Scientist: Which surface does this minibinder cover? Its target is a DUF3343 domain-containing protein from Vagococcus, possibly just one domain of it.

Target: MDYLVAFNSTHQAMEVELWIKEAQLNARLIPTPESIAASCGLALKFNESSLASIVQHLRKNNQQVDMYQIVIDQQKLKTYVRCQMEGVLNE

Starting binder: NPEAKDEAEAEAAEAKNPPPVRLYQRPKRKLQRLMIALLRALNKTKSKKRKKLYKALFYLAGPLVKIVQRMLDAVDMAVAAVTGVPPPPKHNN

Predicted complex (target, then binder):
Amino acid sequence: MDYLVAFNSTHQAMEVELWIKEAQLNARLIPTPESIAASCGLALKFNESSLASIVQHLRKNNQQVDMYQIVIDQQKLKTYVRCQMEGVLNE
Amino acid sequence: NPEAKDEAEAEAAEAKNPPPVRLYQRPKRKLQRLMIALLRALNKTKSKKRKKLYKALFYLAGPLVKIVQRMLDAVDMAVAAVTGVPPPPKHNN
């Protein structure tokens, strides 16, 4: 299961990218898909194995981001379903 | 459940008719990829001078992406005004 985090500022995207490389997590920065409204145009794509670490970092640093789940239907069309970071982790 | 059925129908219609990728959005995507390349260069370099340069270029490119997007939106509105064909729903009255 793949996830996407759309950043709201360029500084936010830079800090998270630097942290991800330092922590050696499987995640990569991509241009935000056109179907997603985002202020800076950068998004982070990652899979379920990195999900807990990334969400914990974002919450610990009080990062305001928009999170999506990537859903591929039977016709191989990608859709982005908005989800909540709080619903993904224990609180 | 009629509410769940309505939501499924709306999602199916959107999936069948995804927004087209316009040719004039290529410069925007190239600029976004440049921003990503600058961050990767920032991670690899050990020079303080180069780190400052890459960081400065990265912060410069972000507002440029927004300016390009606003220009593309304005072109869409102008085309709609001339042709009478409405653009995709954005900020048309």

Colleague: It covers a helical face running from target T10 to K21, the strand and loop from R28 to G41, and neighbouring L42. Every structure and binding effect we discuss is computed, not measured. Each mutant is built on the best binder so far, which we call the reference.

Scientist: Take N17→D, K28→I, L42→K and R50→M together. Binder K28 forms a salt bridge with target E34, binder L42 rests against target M14 and L18, and the other two have no lasting contact. Is predicted binding weaker or stronger?

Colleague: Neither. The pose shifts and the salt bridge goes, while K42 keeps target M14 and D17 hydrogen-bonds to target Y80. Gains and losses may cancel.

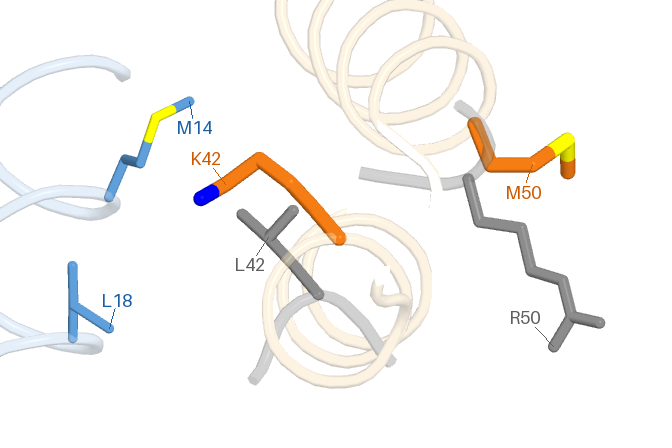
L42→K and R50→M with target M14 and L18; old side chains are gray, new ones orange and target residues blue. Dashes in these pictures mark polar contacts in a single prediction; the text follows the consensus of the predictions, so the two can differ.

Scientist: Binder M35, in helix 2, sits against target L42. Is it correct that M35→Y outperforms the reference in the predictions?

Colleague: Incorrect; it underperforms badly, with no reliable pose. A rigid aromatic ring probably cannot fit where flexible methionine does.

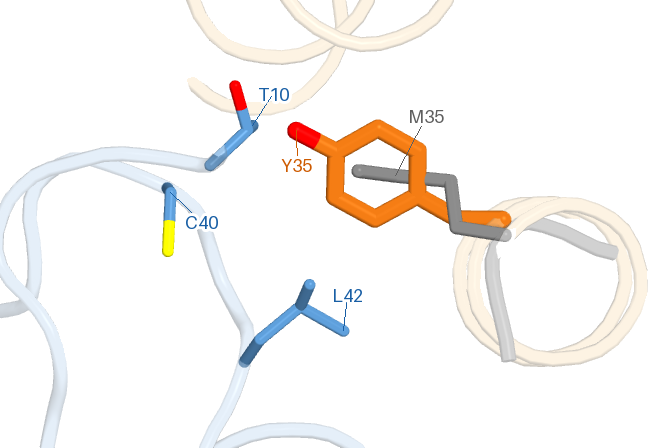
M35→Y with target T10, C40 and L42.

Scientist: Binder K16, in helix 1, has no steady partner. Is K16→E predicted to bind worse?

Colleague: No, they're comparable. Glutamate finds no partner either, so charge here seems to matter little.

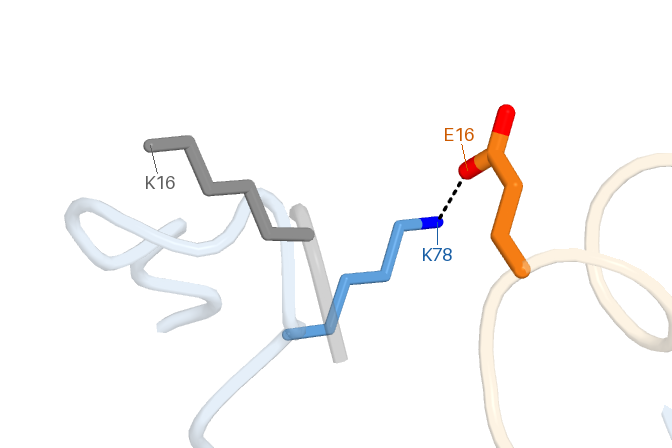
K16→E with target K78.

Scientist: Binder P63, in helix 3, makes no lasting target contact. Weaker or stronger with P63→A?

Colleague: Stronger, by prediction, so this becomes the reference. Alanine makes no contact either, though binder E3 now meets target R28. Proline lacks the backbone NH that helices use for hydrogen bonding, so replacing it may steady this helix.

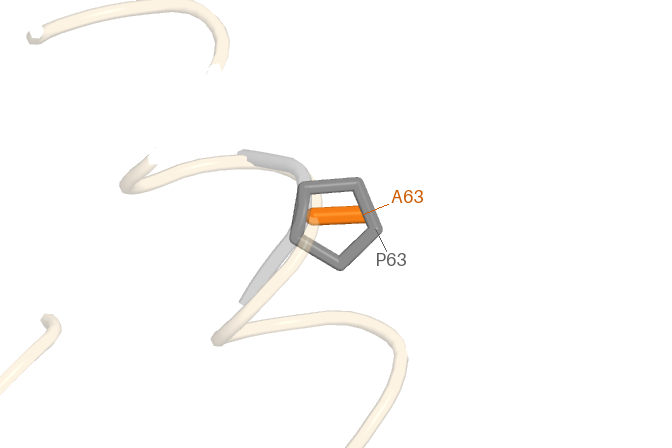
P63→A, with no target residue close enough to draw.

Scientist: Now K16→R, K28→L, R29→Y and H91→R. Binder K28 and R29 both pair with target E34, H91 grazes target S35, Y68 and R82, and K16 is free. Does this mutant outperform the reference?

Colleague: No, predicted performance is on par. In a shifted pose, Y29 lies against target P31 and R91 against target A37. Both salt bridges go, but binder R22 takes up target E34 and binder E14 pairs with target R28, perhaps compensating.

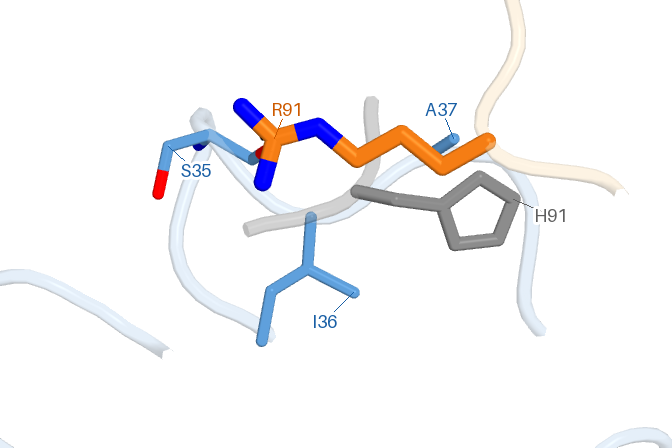
H91→R with target S35, I36 and A37.

Scientist: Binder A37, in helix 2, holds no target contact. Is A37→S worse?

Colleague: No, they're comparable in the model. Serine also stays clear of the target, which probably explains the tolerance.

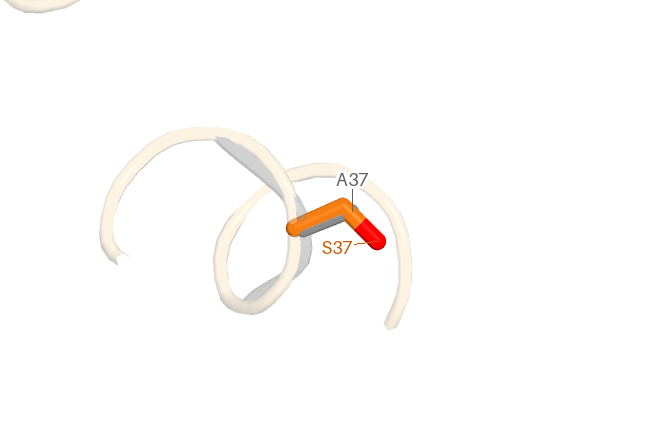
A37→S, with no target residue within drawing range.

Scientist: Binder F58, in helix 3, presses against target T10, M14 and L42. Weaker or stronger with F58→M?

Colleague: Weaker, the prediction says. Methionine keeps target T10 and M14 but loses target L42, and the binder's own L42 comes off target M14 and L18. The broad ring apparently fills this hydrophobic patch better than a slender chain.

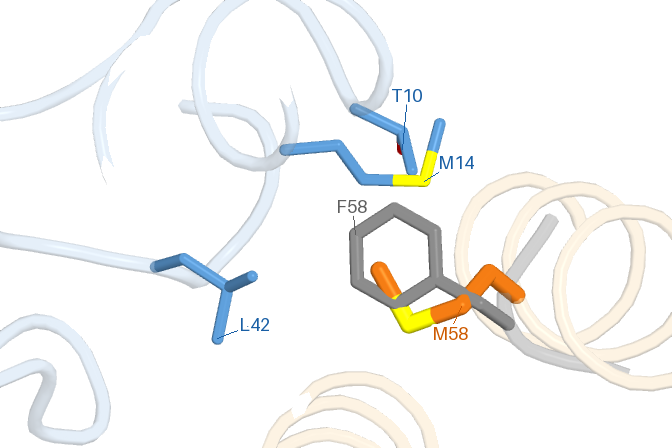
F58→M with target T10, M14 and L42.

Scientist: Consider E14→D, Q25→A, R29→L and I36→F. Binder E14 brushes target P33 and E34, Q25 brushes that same E34, and R29 pairs with it. Binder I36 nestles against target L29, I30, P31 and L42. Is it correct to expect this mutant to outperform the reference?

Colleague: Incorrect; it's predicted to be far worse, without a trustworthy pose. Phenylalanine may overcrowd isoleucine's seat, but the other mutations could share the blame.

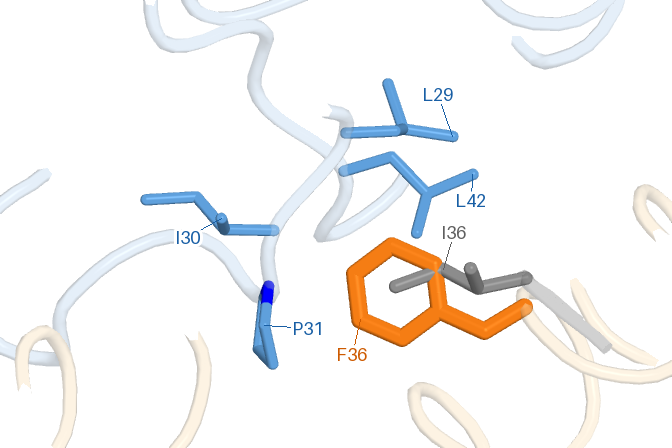
I36→F with target L29, I30, P31 and L42.

Scientist: Next come E14→L, L39→Y and H91→V. Binder L39 lies on target M14 and E17, while binder E14 and H91 have only those glancing contacts. Is modelled binding worse?

Colleague: Yes, worse. Y39 adds target L18 and a hydrogen bond to target E17's backbone, and V91 meets target S35 and Y68. But binder L42 loses target L18, so tyrosine may simply displace a neighbour. Its effect isn't isolated.

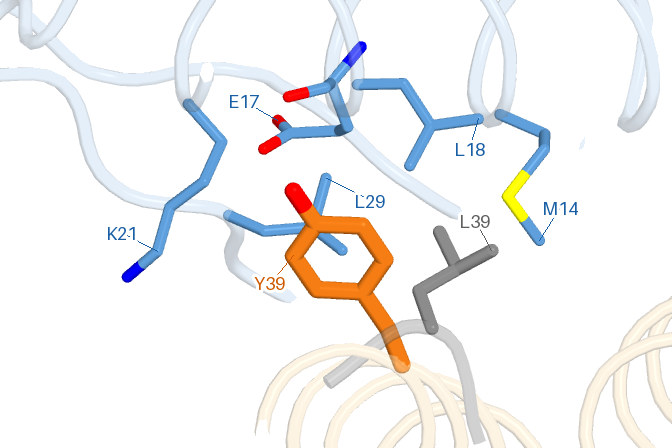
L39→Y with target M14, E17, L18, K21 and L29.

Scientist: What about E14→Q, K16→E, F58→L and Q69→N? Binder F58 covers target T10, M14 and L42, E14 and Q69 skim target E34, and K16 is unpaired. Weaker or stronger?

Colleague: Predicted weaker. The pose moves, L58 retains only target T10, and binder L39 loses target E17. That fits the methionine result, though the accompanying mutations may contribute.

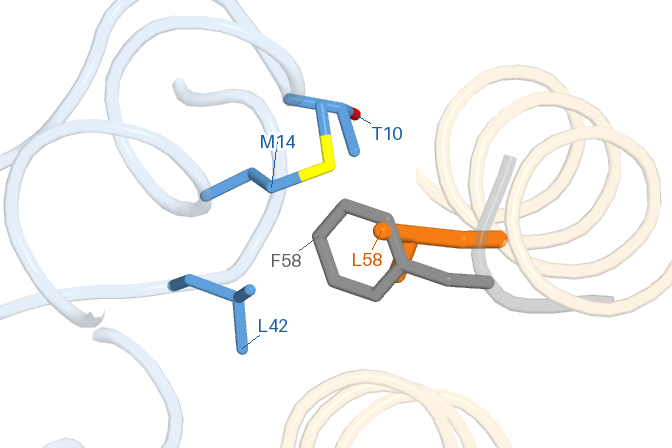
F58→L with target T10, M14 and L42.

Scientist: Binder D76, in helix 3, has no steady target partner. Is it correct that D76→R outperforms the reference?

Colleague: Correct, in the predictions, and it is carried forward. R76 forms a salt bridge with target E34, so a long positive side chain likely suits this acidic spot. Binder D6 and E9 also gain salt bridges, to target K45 and K78 respectively.

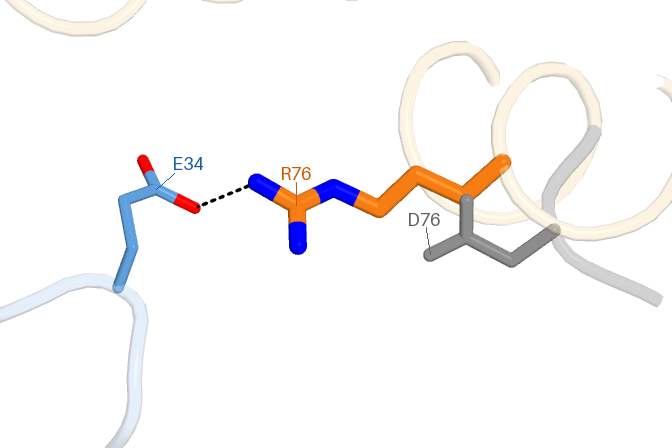
D76→R with target E34.

Scientist: On this reference, is A37→S worse, with binder A37 still off the target?

Colleague: No, computed binding is comparable again. Serine makes no contact, and either small side chain seems acceptable.

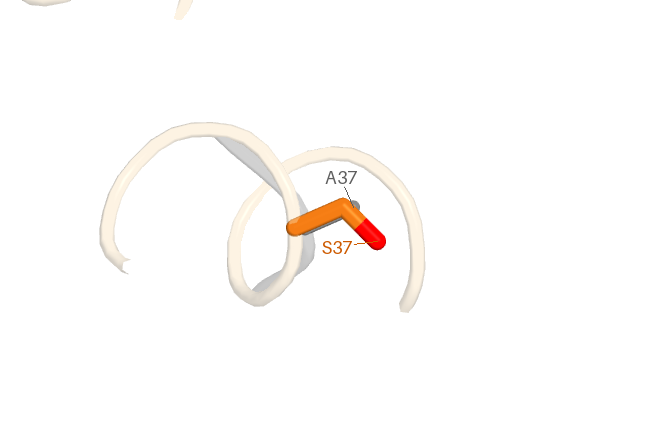
A37→S, with no target residue near enough to show.

Scientist: Take P2→E, K28→E, L60→G and K90→H. Binder P2 touches target R28, K28 pairs with target E34, K90 touches target S35, and L60 has no partner. Weaker or stronger?

Colleague: Much weaker, as modelled. The pose shifts, none of the new residues holds a contact, and binder R76 loses target E34. The new E28 may repel that glutamate and glycine may loosen helix 3, but these effects can't be separated.

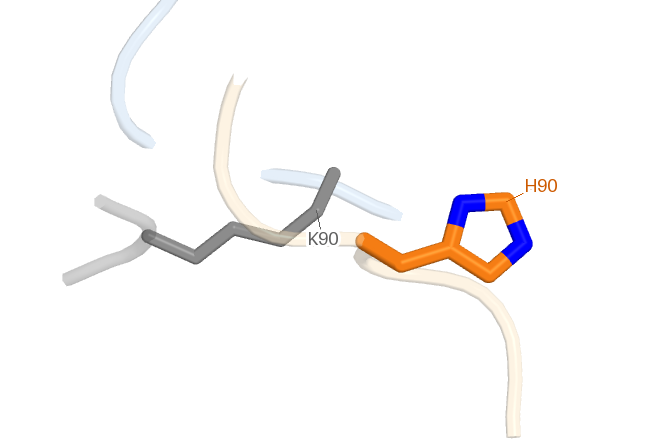
K90→H, with no target residue close enough to draw.

Scientist: Now G62→A, K66→R and K90→H. Binder G62 grazes target T10, K66 is free, and K90 rests on target S35. Does this mutant outperform the reference?

Colleague: No, it's predicted to be on par. A62 still grazes target T10, and H90 brushes target E34 and A37. Binder M35 and Y59 lose some packing near target T10, apparently at little net cost.

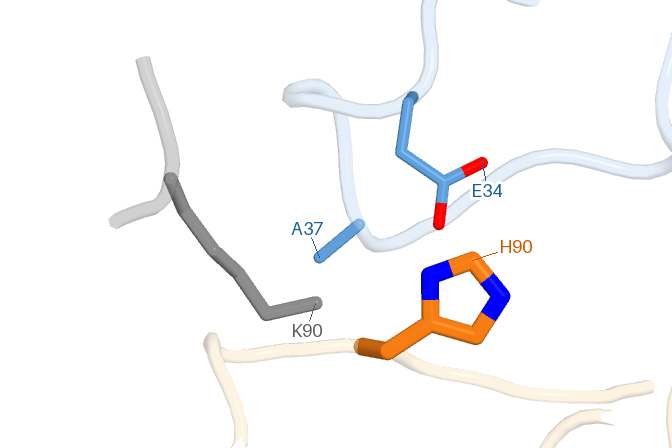
K90→H with target E34 and A37.

Scientist: And K5→E, K66→R, D73→A and K90→H? Of these binder residues, only K90 has a steady contact, with target S35. Is this mutant worse?

Colleague: No, it's predicted to be better, and all four mutations join the reference. H90 only skims the target loop, but binder Q69 gains a hydrogen bond to target S39's backbone, and binder E9 packs against target K78. The previous mutant shares K66→R and K90→H, hinting that K5→E or D73→A helps indirectly, though neither is isolated.

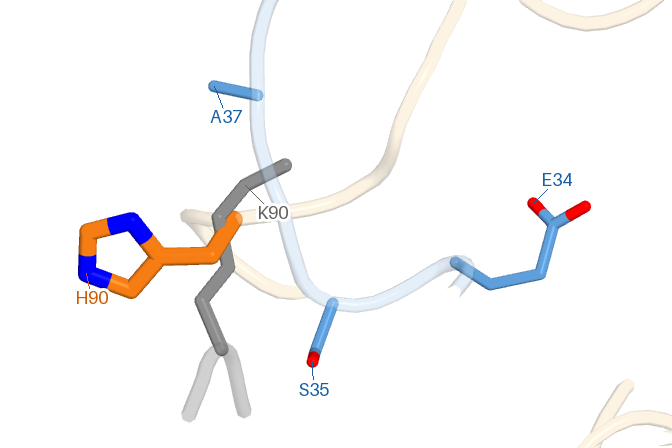
K90→H with target E34, S35 and A37.

Scientist: Consider E9→K, L39→A and Y59→W. Binder E9 pairs with target K78, and L39 covers target M14 and E17. Binder Y59 lies against target H11 and M14, hydrogen-bonding to the histidine. Weaker or stronger?

Colleague: Far weaker, by prediction. K9 puts a positive charge beside target K78, A39 loses target M14, and W59 holds no contact. Repulsion, lost packing and the missing hydrogen bond could each contribute.

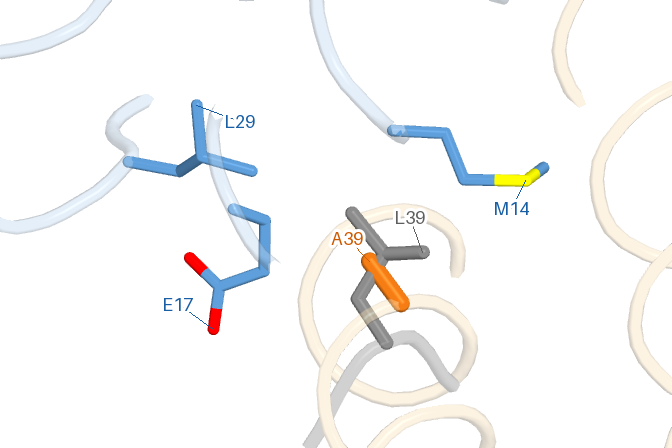
L39→A with target M14, E17 and L29.

Scientist: Binder N17, L23 and M77 all lack steady target contacts. Is it correct that N17→S, L23→R and M77→E together outperform the reference?

Colleague: Correct; predicted binding improves, and we keep all three. The new residues don't engage the target either, so contacts don't explain it. Swapping hydrophobic side chains for charged ones might suit the binder's own surface.

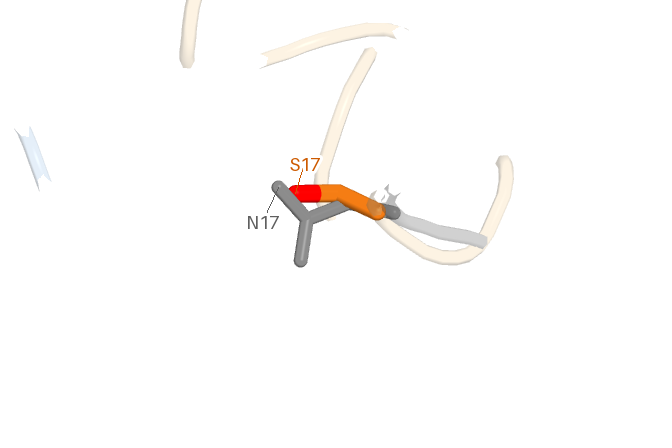
N17→S, with no target residue within drawing range.

Scientist: Take K28→R, L39→F and N93→Q. Binder K28 pairs with target E34, L39 lies on target M14 and E17, and N93 brushes target I36. Is this mutant worse?

Colleague: Yes, far worse in the model. Binder R28 trades the salt bridge for a hydrogen bond to target T32's backbone. F39 reaches target L18 while binder L42 loses it, as with tyrosine. Crowding is plausible, though no mutation is isolated.

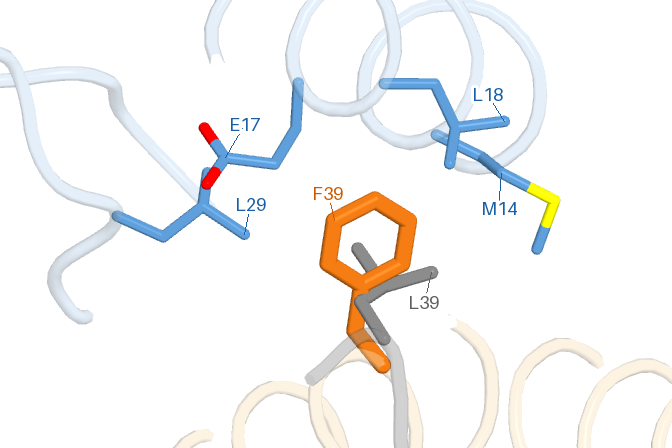
L39→F with target M14, E17, L18 and L29.

Scientist: Binder L42 now rests on target L18. Weaker or stronger with L42→K alone?

Colleague: Neither, as predicted. Lysine lies against target M14 instead, its long hydrocarbon stem probably standing in for leucine. The reference stays.

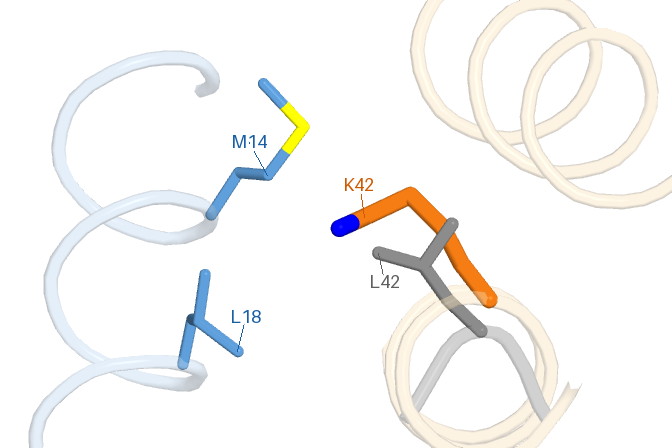
L42→K with target M14 and L18.

Scientist: Which design comes out best overall?

Colleague: The one carrying K5→E, N17→S, L23→R, P63→A, K66→R, D73→A, D76→R, M77→E and K90→H. Its predicted binding is far better than the starting binder's, and its modelled interface is confident.

Final binder: NPEAEDEAEAEAAEAKSPPPVRRYQRPKRKLQRLMIALLRALNKTKSKKRKKLYKALFYLAGALVRIVQRMLAAVREAVAAVTGVPPPPHHNN

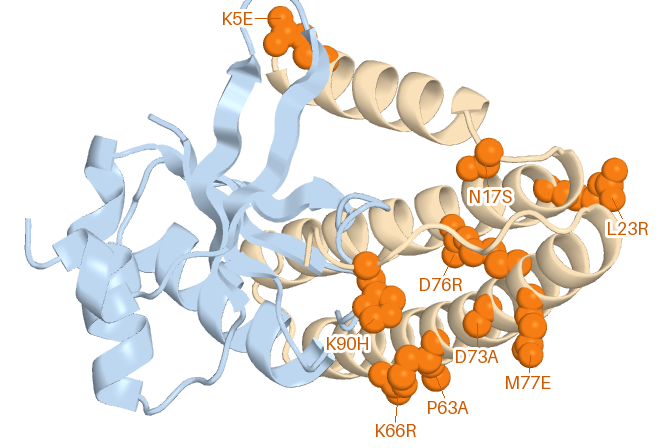
The whole final complex, with the target pale blue, the binder pale orange and side chains that differ from the start as orange spheres.

Scientist: So what does this target want from a binder?

Colleague: The predictions favor a closely fitted hydrophobic centre. That means flexible binder M35 against target T10 and L42, branched I36 against target L29, I30 and L42, and medium-sized L39 against target M14 and E17. From helix 3, aromatic F58 spans target T10, M14 and L42, while Y59 offers target H11 a hydrogen bond.

Around that centre, they favor complementary charges: binder R76 and K28 facing target E34, binder D6 facing target R28 and K45, and binder E9 facing target K78. Binder Q32 and Q69 hydrogen-bond to the backbone of the target loop. K28 can be replaced in some combinations, and binder positions 16, 37 and 42 tolerate the alternatives tried.

The clearest things to avoid are tyrosine at binder position 35, losing the ring at 58, and proline at 63 within helix 3. On evidence from combined mutations only, the predictions also disfavor phenylalanine at binder position 36, aromatics or alanine at 39, tryptophan at 59, and like charges facing target E34 or K78.